# Mutating a nanobody against glutamate racemase

The target is glutamate racemase from Treponema pallidum subsp. pallidum.

Target sequence: MSDRREQFQYAFLDSGIGGLPYAHALRVRVPEASLVYVADRVYFPYGNKSSAQIIARASAVLQKVQTNFSPHIVVLACNSMSVNALEFLRAQVSVPVVGVVPAIKQAVACSHKKHIGVLATQCTITHPYTACLRAQFGAGCVFQMRADARLIECLERGLIFEVEDMQREAVARSVMPFQEAGVDVLVLACTHFVHVRHLFQDCVGTSCTVVDSLEGVVRRTLRLCPPQSQLRGNAACYVTGARDAVCAARYARYAQHFGLRWAGFLDV

Starting nanobody, numbered sequentially rather than by an antibody scheme: EVQLVESGGGLVQAGESLRLSCAASGSLGSIIFMGWYRQPPGKQREGVAAINIEDITLYAESVKGRFAISKANAKNTVYLQMNSLRPEDTAVYYCKVVTLLGEYWGQGTQVTVSS

Structure prediction before any mutation:
Amino acid sequence: MSDRREQFQYAFLDSGIGGLPYAHALRVRVPEASLVYVADRVYFPYGNKSSAQIIARASAVLQKVQTNFSPHIVVLACNSMSVNALEFLRAQVSVPVVGVVPAIKQAVACSHKKHIGVLATQCTITHPYTACLRAQFGAGCVFQMRADARLIECLERGLIFEVEDMQREAVARSVMPFQEAGVDVLVLACTHFVHVRHLFQDCVGTSCTVVDSLEGVVRRTLRLCPPQSQLRGNAACYVTGARDAVCAARYARYAQHFGLRWAGFLDV
Amino acid sequence: EVQLVESGGGLVQAGESLRLSCAASGSLGSIIFMGWYRQPPGKQREGVAAINIEDITLYAESVKGRFAISKANAKNTVYLQMNSLRPEDTAVYYCKVVTLLGEYWGQGTQVTVSS
Repeated sequence: MSDRREQFQYAFLDSGIGGLPYAHALRVRVPEASLVYVADRVYFPYGNKSSAQIIARASAVLQKVQTNFSPHIVVLACNSMSVNALEFLRAQVSVPVVGVVPAIKQAVACSHKKHIGVLATQCTITHPYTACLRAQFGAGCVFQMRADARLIECLERGLIFEVEDMQREAVARSVMPFQEAGVDVLVLACTHFVHVRHLFQDCVGTSCTVVDSLEGVVRRTLRLCPPQSQLRGNAACYVTGARDAVCAARYARYAQHFGLRWAGFLDV
Repeated sequence: EVQLVESGGGLVQAGESLRLSCAASGSLGSIIFMGWYRQPPGKQREGVAAINIEDITLYAESVKGRFAISKANAKNTVYLQMNSLRPEDTAVYYCKVVTLLGEYWGQGTQVTVSS
């Protein structure tokens, strides 16, 4: 037995800042929730990595999180990580692991025109899991699937802190192909896009419903792992990799924005 | 009804091989993940080997290089080739199949490795 590390009940994993709205949403429902957020920024972005790379990396991060924080539940707050690694990670640990998968079933239920847009990473779009979701739930639907790595990078660099016009312009460029295709539901299938969900909805107007998995994931997490009073009041943000002042300033700003303590770097 | 039937277990000497198979039947939907788990006497169930829809595999460190997982999609069947068996591999082995509709477990097959 080595040094005792901080203990957290909930662990949220992502490649960058995309999972922060999920951790925040849990704390809105349970203000004193004990949670740790870990961004694997060394491997950001996951959306351009192979499945094998994502699985190996997510496994390494999970192992570090277990050793240092002993969580009671792990949330993979990253669509690319979930689609590729969820079941492999479940095989490695005894605690529940919750994933964030494209909300295609919900989208099909919401769509009247059966014309659905999906905005994701390239690896999520091309993954056989996503094809299985469409085959299982999407009979009779037309899917417009697009990747937007540029918007993901802008969000990671701090787009949400820029003037609103810049945010709206970036979202409008991402939305335009879906408007031209006439979709009536748009699925945000990358957790980064949840940061600007409201701008997506404003941009598409009332003719299209924006869908994500945030509420469902938070509800499932709390159902599987109800909050424990003896593990409370501690909410921290770590990132992987070597110390870097620019990265530290960026993540400290994001942590503060979402009500988390900036806790520094993890060697993974 | 969904059924998973494991077979191929038994009693063997250390150093020998066994091949487990698990056939899934019923209204499963698309299979996205298949795996083998084991529960040694008096211990918790642990993951042994897994294979996903892309044929990417993962192994527990204790079996890496000795065990090999494979599947036959047309038969909804997953296999575990267990070579160079050790007494520590003695356990009930369980098959797990994951689909979009749920996860399913087999009833288990006993593997006993004598020294």

All structures and binding changes here are computed predictions, not laboratory measurements.

## The CDR loops and the target surface from S51 to Q136

Step 1. Is G29S+E54L tolerated without loss of affinity?

Prediction: Yes, modelled affinity even improves, and this design becomes the incumbent, the best so far and the base for further mutations. Binder E54 hydrogen-bonds to target S51 and H127. Leucine gives up those bonds but still lies against target H127 and P128, perhaps sparing the cost of partly burying a charge. Binder position 29 only grazes target Q136 either way, and binder L100 loses contact with target F137. Neither mutation can be credited alone.

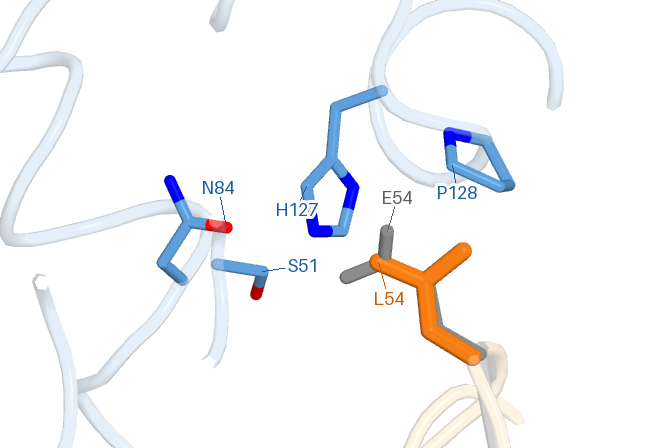
E54L beside target S51, N84, H127 and P128, with the old side chain gray, the new one orange and target residues blue. Only one of the repeated predictions is pictured each time, with dashes for its possible hydrogen bonds; the text counts only contacts that most of the models share.

Step 2. Which direction does binding move with F33R+L54D?

Prediction: Sharply downward in the model. In the incumbent, F33 rests on target E87 and F88, and L54 on target H127 and P128. The variant cannot be placed reliably, so its contacts are unknown; charges at these nonpolar positions plausibly spoil the packing.

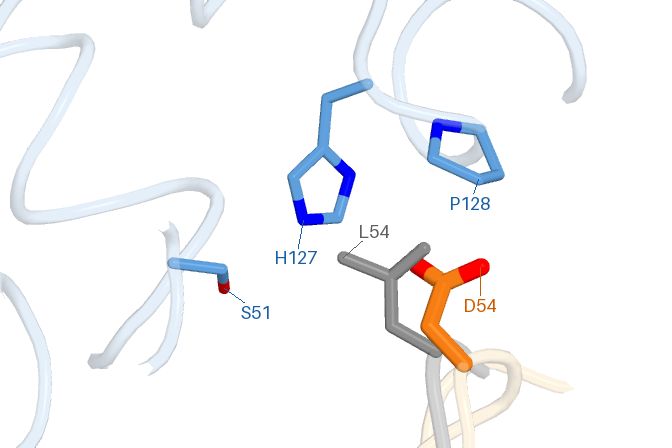
L54D, laid onto the incumbent's pose, near target S51, H127 and P128.

Step 3. Does I32K+N52S+I53V strengthen, weaken or preserve binding?

Prediction: Greatly weakens it, by this estimate. Binder I32, N52 and I53 meet target Y129, F88 and P128 respectively, and no dependable complex emerges once they change. The new charge or the shorter CDR2 side chains could be responsible.

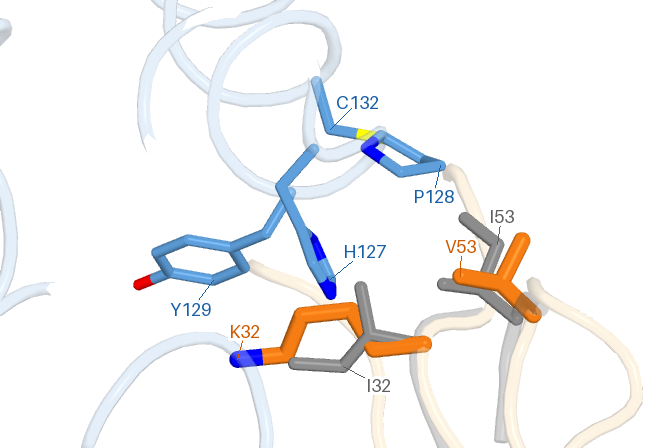
I53V and I32K with target H127, P128, Y129 and C132.

Step 4. Can the binder take S29F+V98L without losing affinity?

Prediction: No, expected affinity falls steeply. Binder F29 presses against target Q136, which serine only brushes, and L98 touches target E87 as valine does. These contacts do not explain the loss.

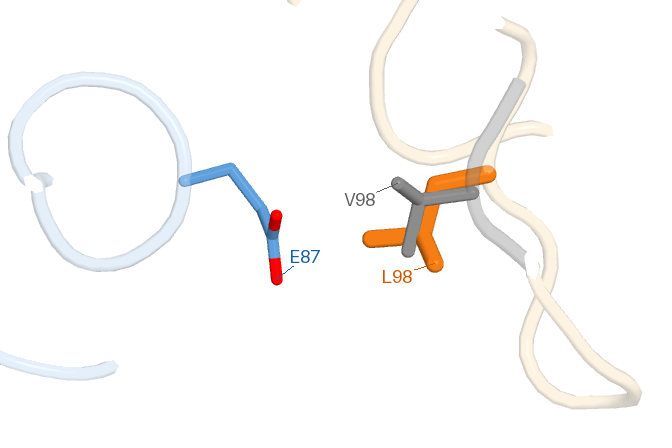
V98L next to target E87.

Step 5. Which way does binding go with F33V+L54N+I56S?

Prediction: Far downward, with no trustworthy arrangement computed. The mutations remove an aromatic ring from beside target E87 and F88, and put polar groups where binder L54 meets target H127 and P128 and binder I56 meets target S51 and I55. Lost hydrophobic contact is a likely cause.

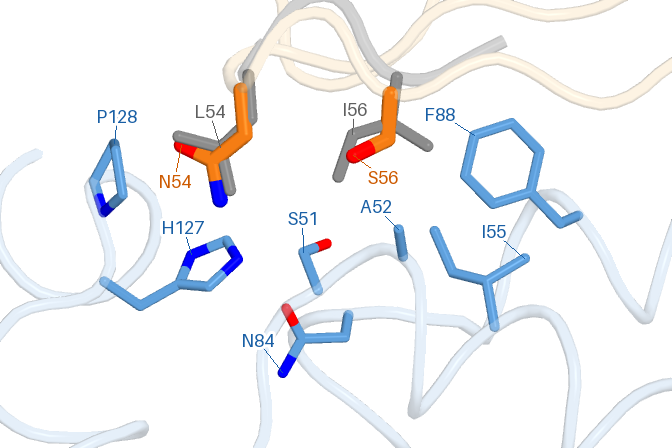
L54N and I56S among target S51, A52, I55, N84, F88, H127 and P128.

## Around target E87, Y129 and C132

Step 6. What is the best estimate for the effect of F33Y+K96V on binding?

Prediction: Modelled binding is much weaker, and the binder's position becomes uncertain. Valine cannot form the salt bridge that binder K96 makes with target E87, while tyrosine adds a hydroxyl to the ring lying on target E87 and F88. Either could be costly.

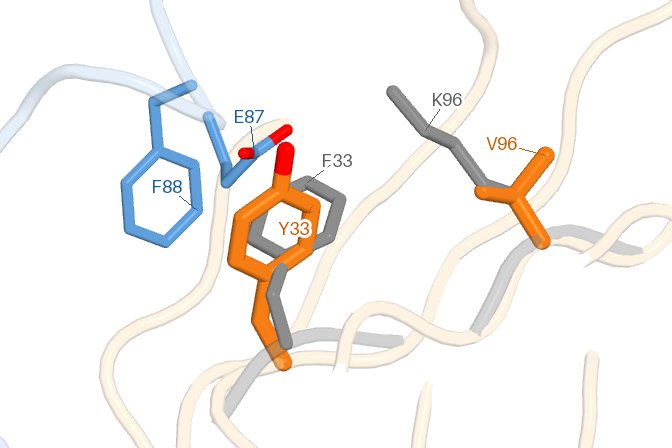
F33Y and K96V, superimposed on the incumbent's pose, with target E87 and F88.

Step 7. Does affinity survive I53S+L100F+L101F?

Prediction: No, a large loss is expected. In the incumbent, I53 touches target P128, L100 nestles among target Y129, C132, L133 and Q136, and L101 skims target Q136 and F137. The rings may be too bulky or the serine too small, but the variant gives no reliable structure to check.

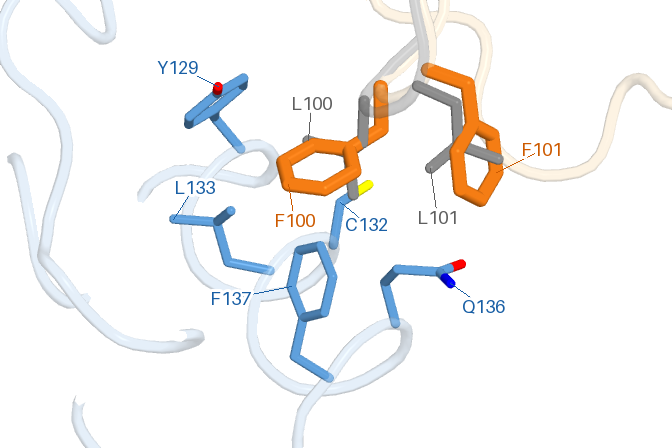
L100F and L101F with target Y129, C132, L133, Q136 and F137.

Step 8. Where does I32T+K96Y take binding?

Prediction: Steeply downward, and the model finds no convincing placement. Threonine offers target Y129 less nonpolar surface than isoleucine, and tyrosine cannot pair a charge with target E87. Together with step 6, this suggests that binder K96 matters, though neither step isolates it.

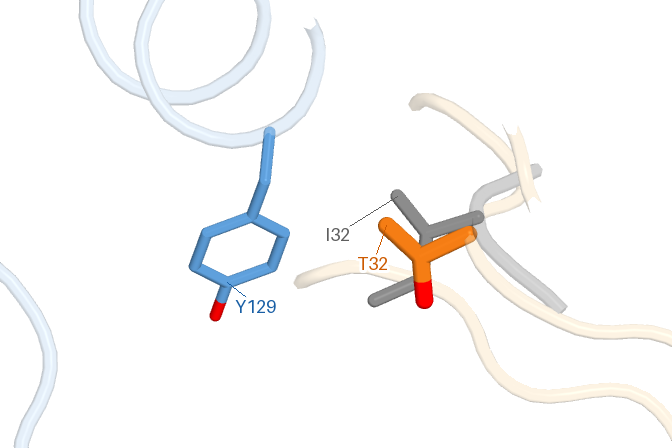
I32T beside target Y129.

Step 9. Is binding strengthened, weakened or preserved by S30V+I32L+E103S?

Prediction: Strengthened, by this estimate, and all three mutations enter the incumbent. Binder V30 keeps serine's contact with target C132, and L32 now reaches that cysteine as well as target Y129. Binder E103 sits near the similarly negative target E87, whereas S103 makes no lasting contact. Better nonpolar packing and relief of repulsion may both contribute.

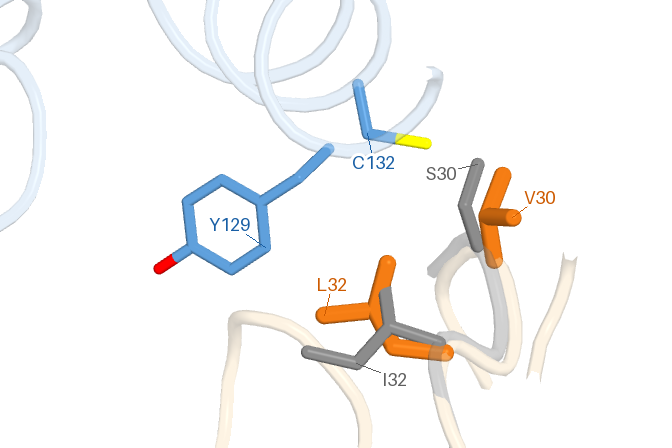
I32L and S30V with target Y129 and C132.

Step 10. Is L28I+L100P tolerated without loss of affinity?

Prediction: Yes, computed affinity rises, making this the incumbent. Binder position 28 has no persistent target contact before or after. Binder P100 keeps leucine's contacts with target C132 and Q136 but releases Y129 and L133. Meanwhile, binder S29 gains a hydrogen bond to target Q136, and binder L101 settles against target F137. Proline may stiffen CDR3 in a shape that suits these neighbors.

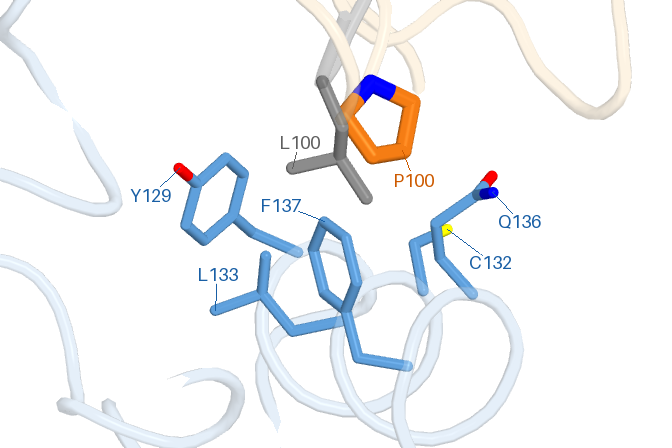
L100P with target Y129, C132, L133, Q136 and F137.

Step 11. Which direction does binding move with S29G+V30S+P100L?

Prediction: Downward in the model. Restoring these starting residues removes binder S29's hydrogen bond to target Q136, and binder L101 loses its packing against target F137. Binder S30 still touches target C132, and L100 regains target Y129 and L133, but that broader contact apparently does not compensate.

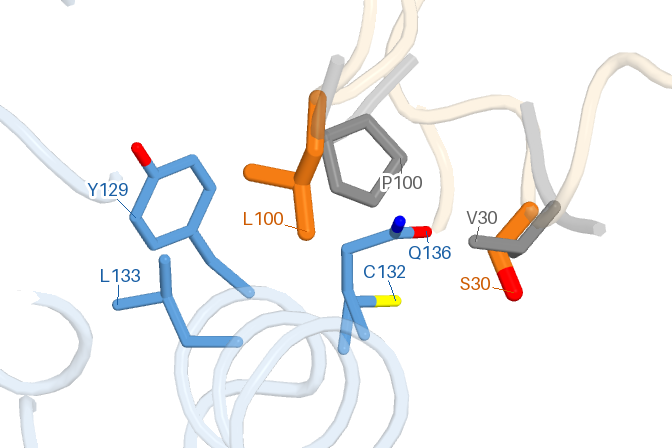
P100L and V30S with target Y129, C132, L133 and Q136.

## The target helices bearing F88 and Y129

Step 12. Would L32G+L58M strengthen, weaken or preserve binding?

Prediction: Weaken it greatly, by this estimate. Binder M58 retains leucine's contacts with target F88 and Q92, but G32 has no side chain to cover target Y129 and C132. Binder I56 also leaves target A52, and binder K96 comes near the similarly positive target R90. Glycine may leave a gap and loosen CDR1, although methionine could share the blame.

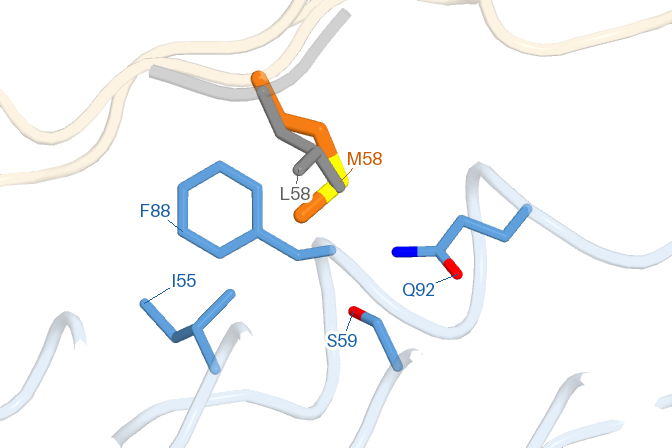
L58M among target I55, S59, F88 and Q92.

Step 13. Does affinity hold up with F33H+P100N?

Prediction: No, much of the modelled affinity is lost. Binder H33 still meets target E87 and F88, while N100 touches target C132 and forms a backbone hydrogen bond with target Q136. However, binder S29 loses its bond to that glutamine, and binder L54 and L101 lose their packing against target H127 and F137 respectively. A more polar ring or a more flexible CDR3 may unsettle the wider fit.

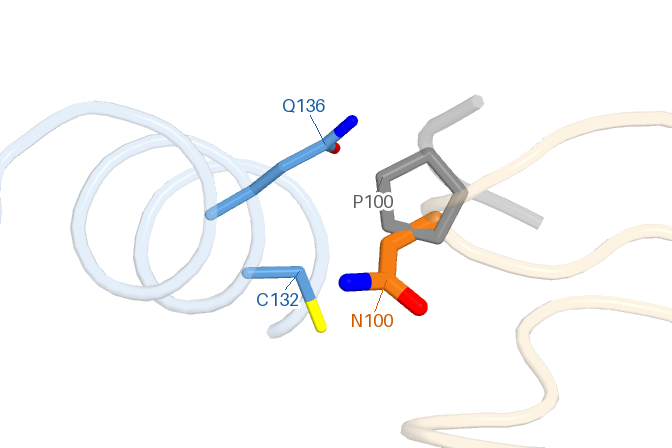
P100N beside target C132 and Q136.

Step 14. How does binding shift with F33L+L58F+V98N?

Prediction: Far downward, with no credible complex computed. In the incumbent, F33 lies on target E87 and F88, L58 on target F88 and Q92, and V98 on target E87. This patch may need their particular shapes, though asparagine's polarity could also matter.

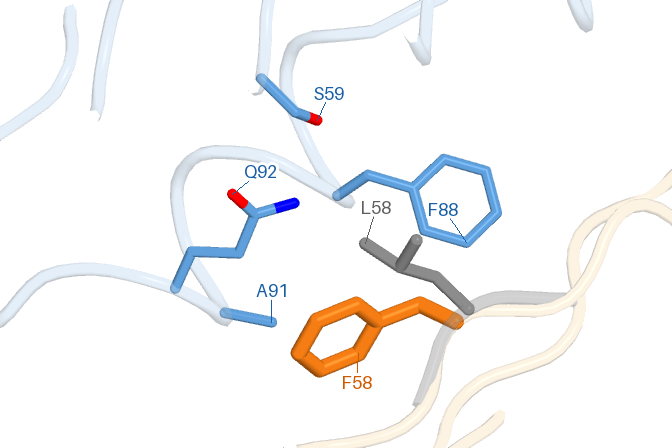
L58F with target S59, F88, A91 and Q92.

Step 15. At a best estimate, does L32W+I53Y+L101Y strengthen, weaken or preserve binding?

Prediction: It weakens modelled binding. Binder W32 keeps target Y129 but trades C132 for H127 and P128. Binder Y53 adds target H127 to its P128 contact, and Y101 keeps target Q136 but loses F137. Binder S29, V30 and L54 also lose their respective interactions with target Q136, C132 and H127. The larger rings seem to gain contacts at their neighbors' expense.

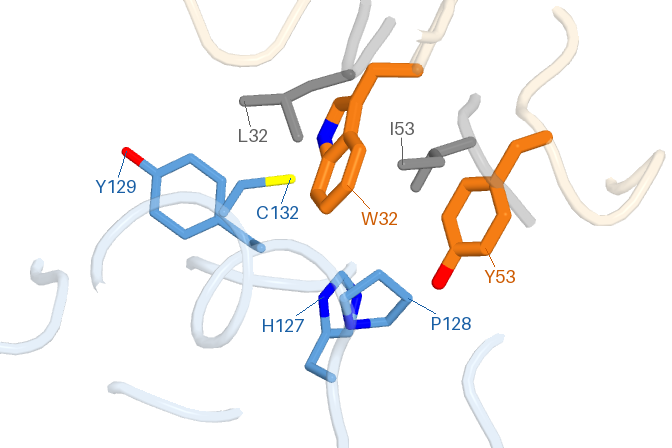
L32W and I53Y with target H127, P128, Y129 and C132.

## The whole interface

The best design overall is the incumbent from step 10, carrying L28I+G29S+S30V+I32L+E54L+L100P+E103S. It is predicted to bind far better than the starting nanobody, with a confidently modelled interface.

Final sequence: EVQLVESGGGLVQAGESLRLSCAASGSISVILFMGWYRQPPGKQREGVAAINILDITLYAESVKGRFAISKANAKNTVYLQMNSLRPEDTAVYYCKVVTPLGSYWGQGTQVTVSS

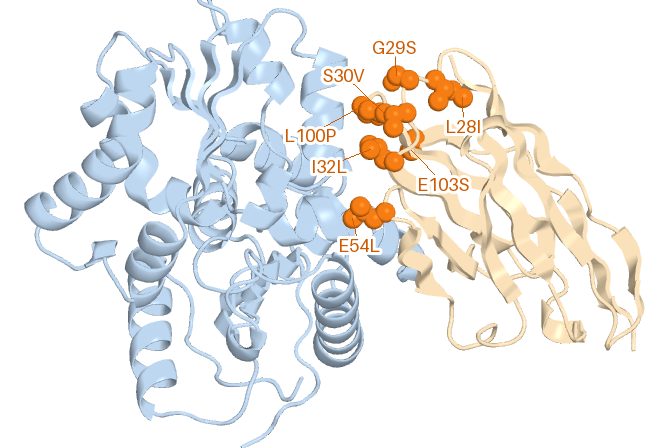
The final complex, with the target pale blue, the binder pale orange and side chains that differ from the start as orange spheres.

What does this target want from a binder?

Around target E87 and F88, the predictions favor keeping binder F33, N52, I56, L58 and V98 for packing, with a positive K96 for the salt bridge and a neutral residue at 103. At target H127 and P128, they favor aliphatic side chains such as binder I53 and L54. Along target Y129 to F137, they favor the modest nonpolar side chains of binder V30, L32, P100 and L101, with S29 hydrogen-bonding to target Q136.

They disfavor combinations that replace binder F33 or K96, put charged or polar groups in the nonpolar contacts, strip position 32 of its side chain, or add bulky aromatics to the loops. Because every step changes several residues, these preferences are firmer for the combinations than for any single mutation.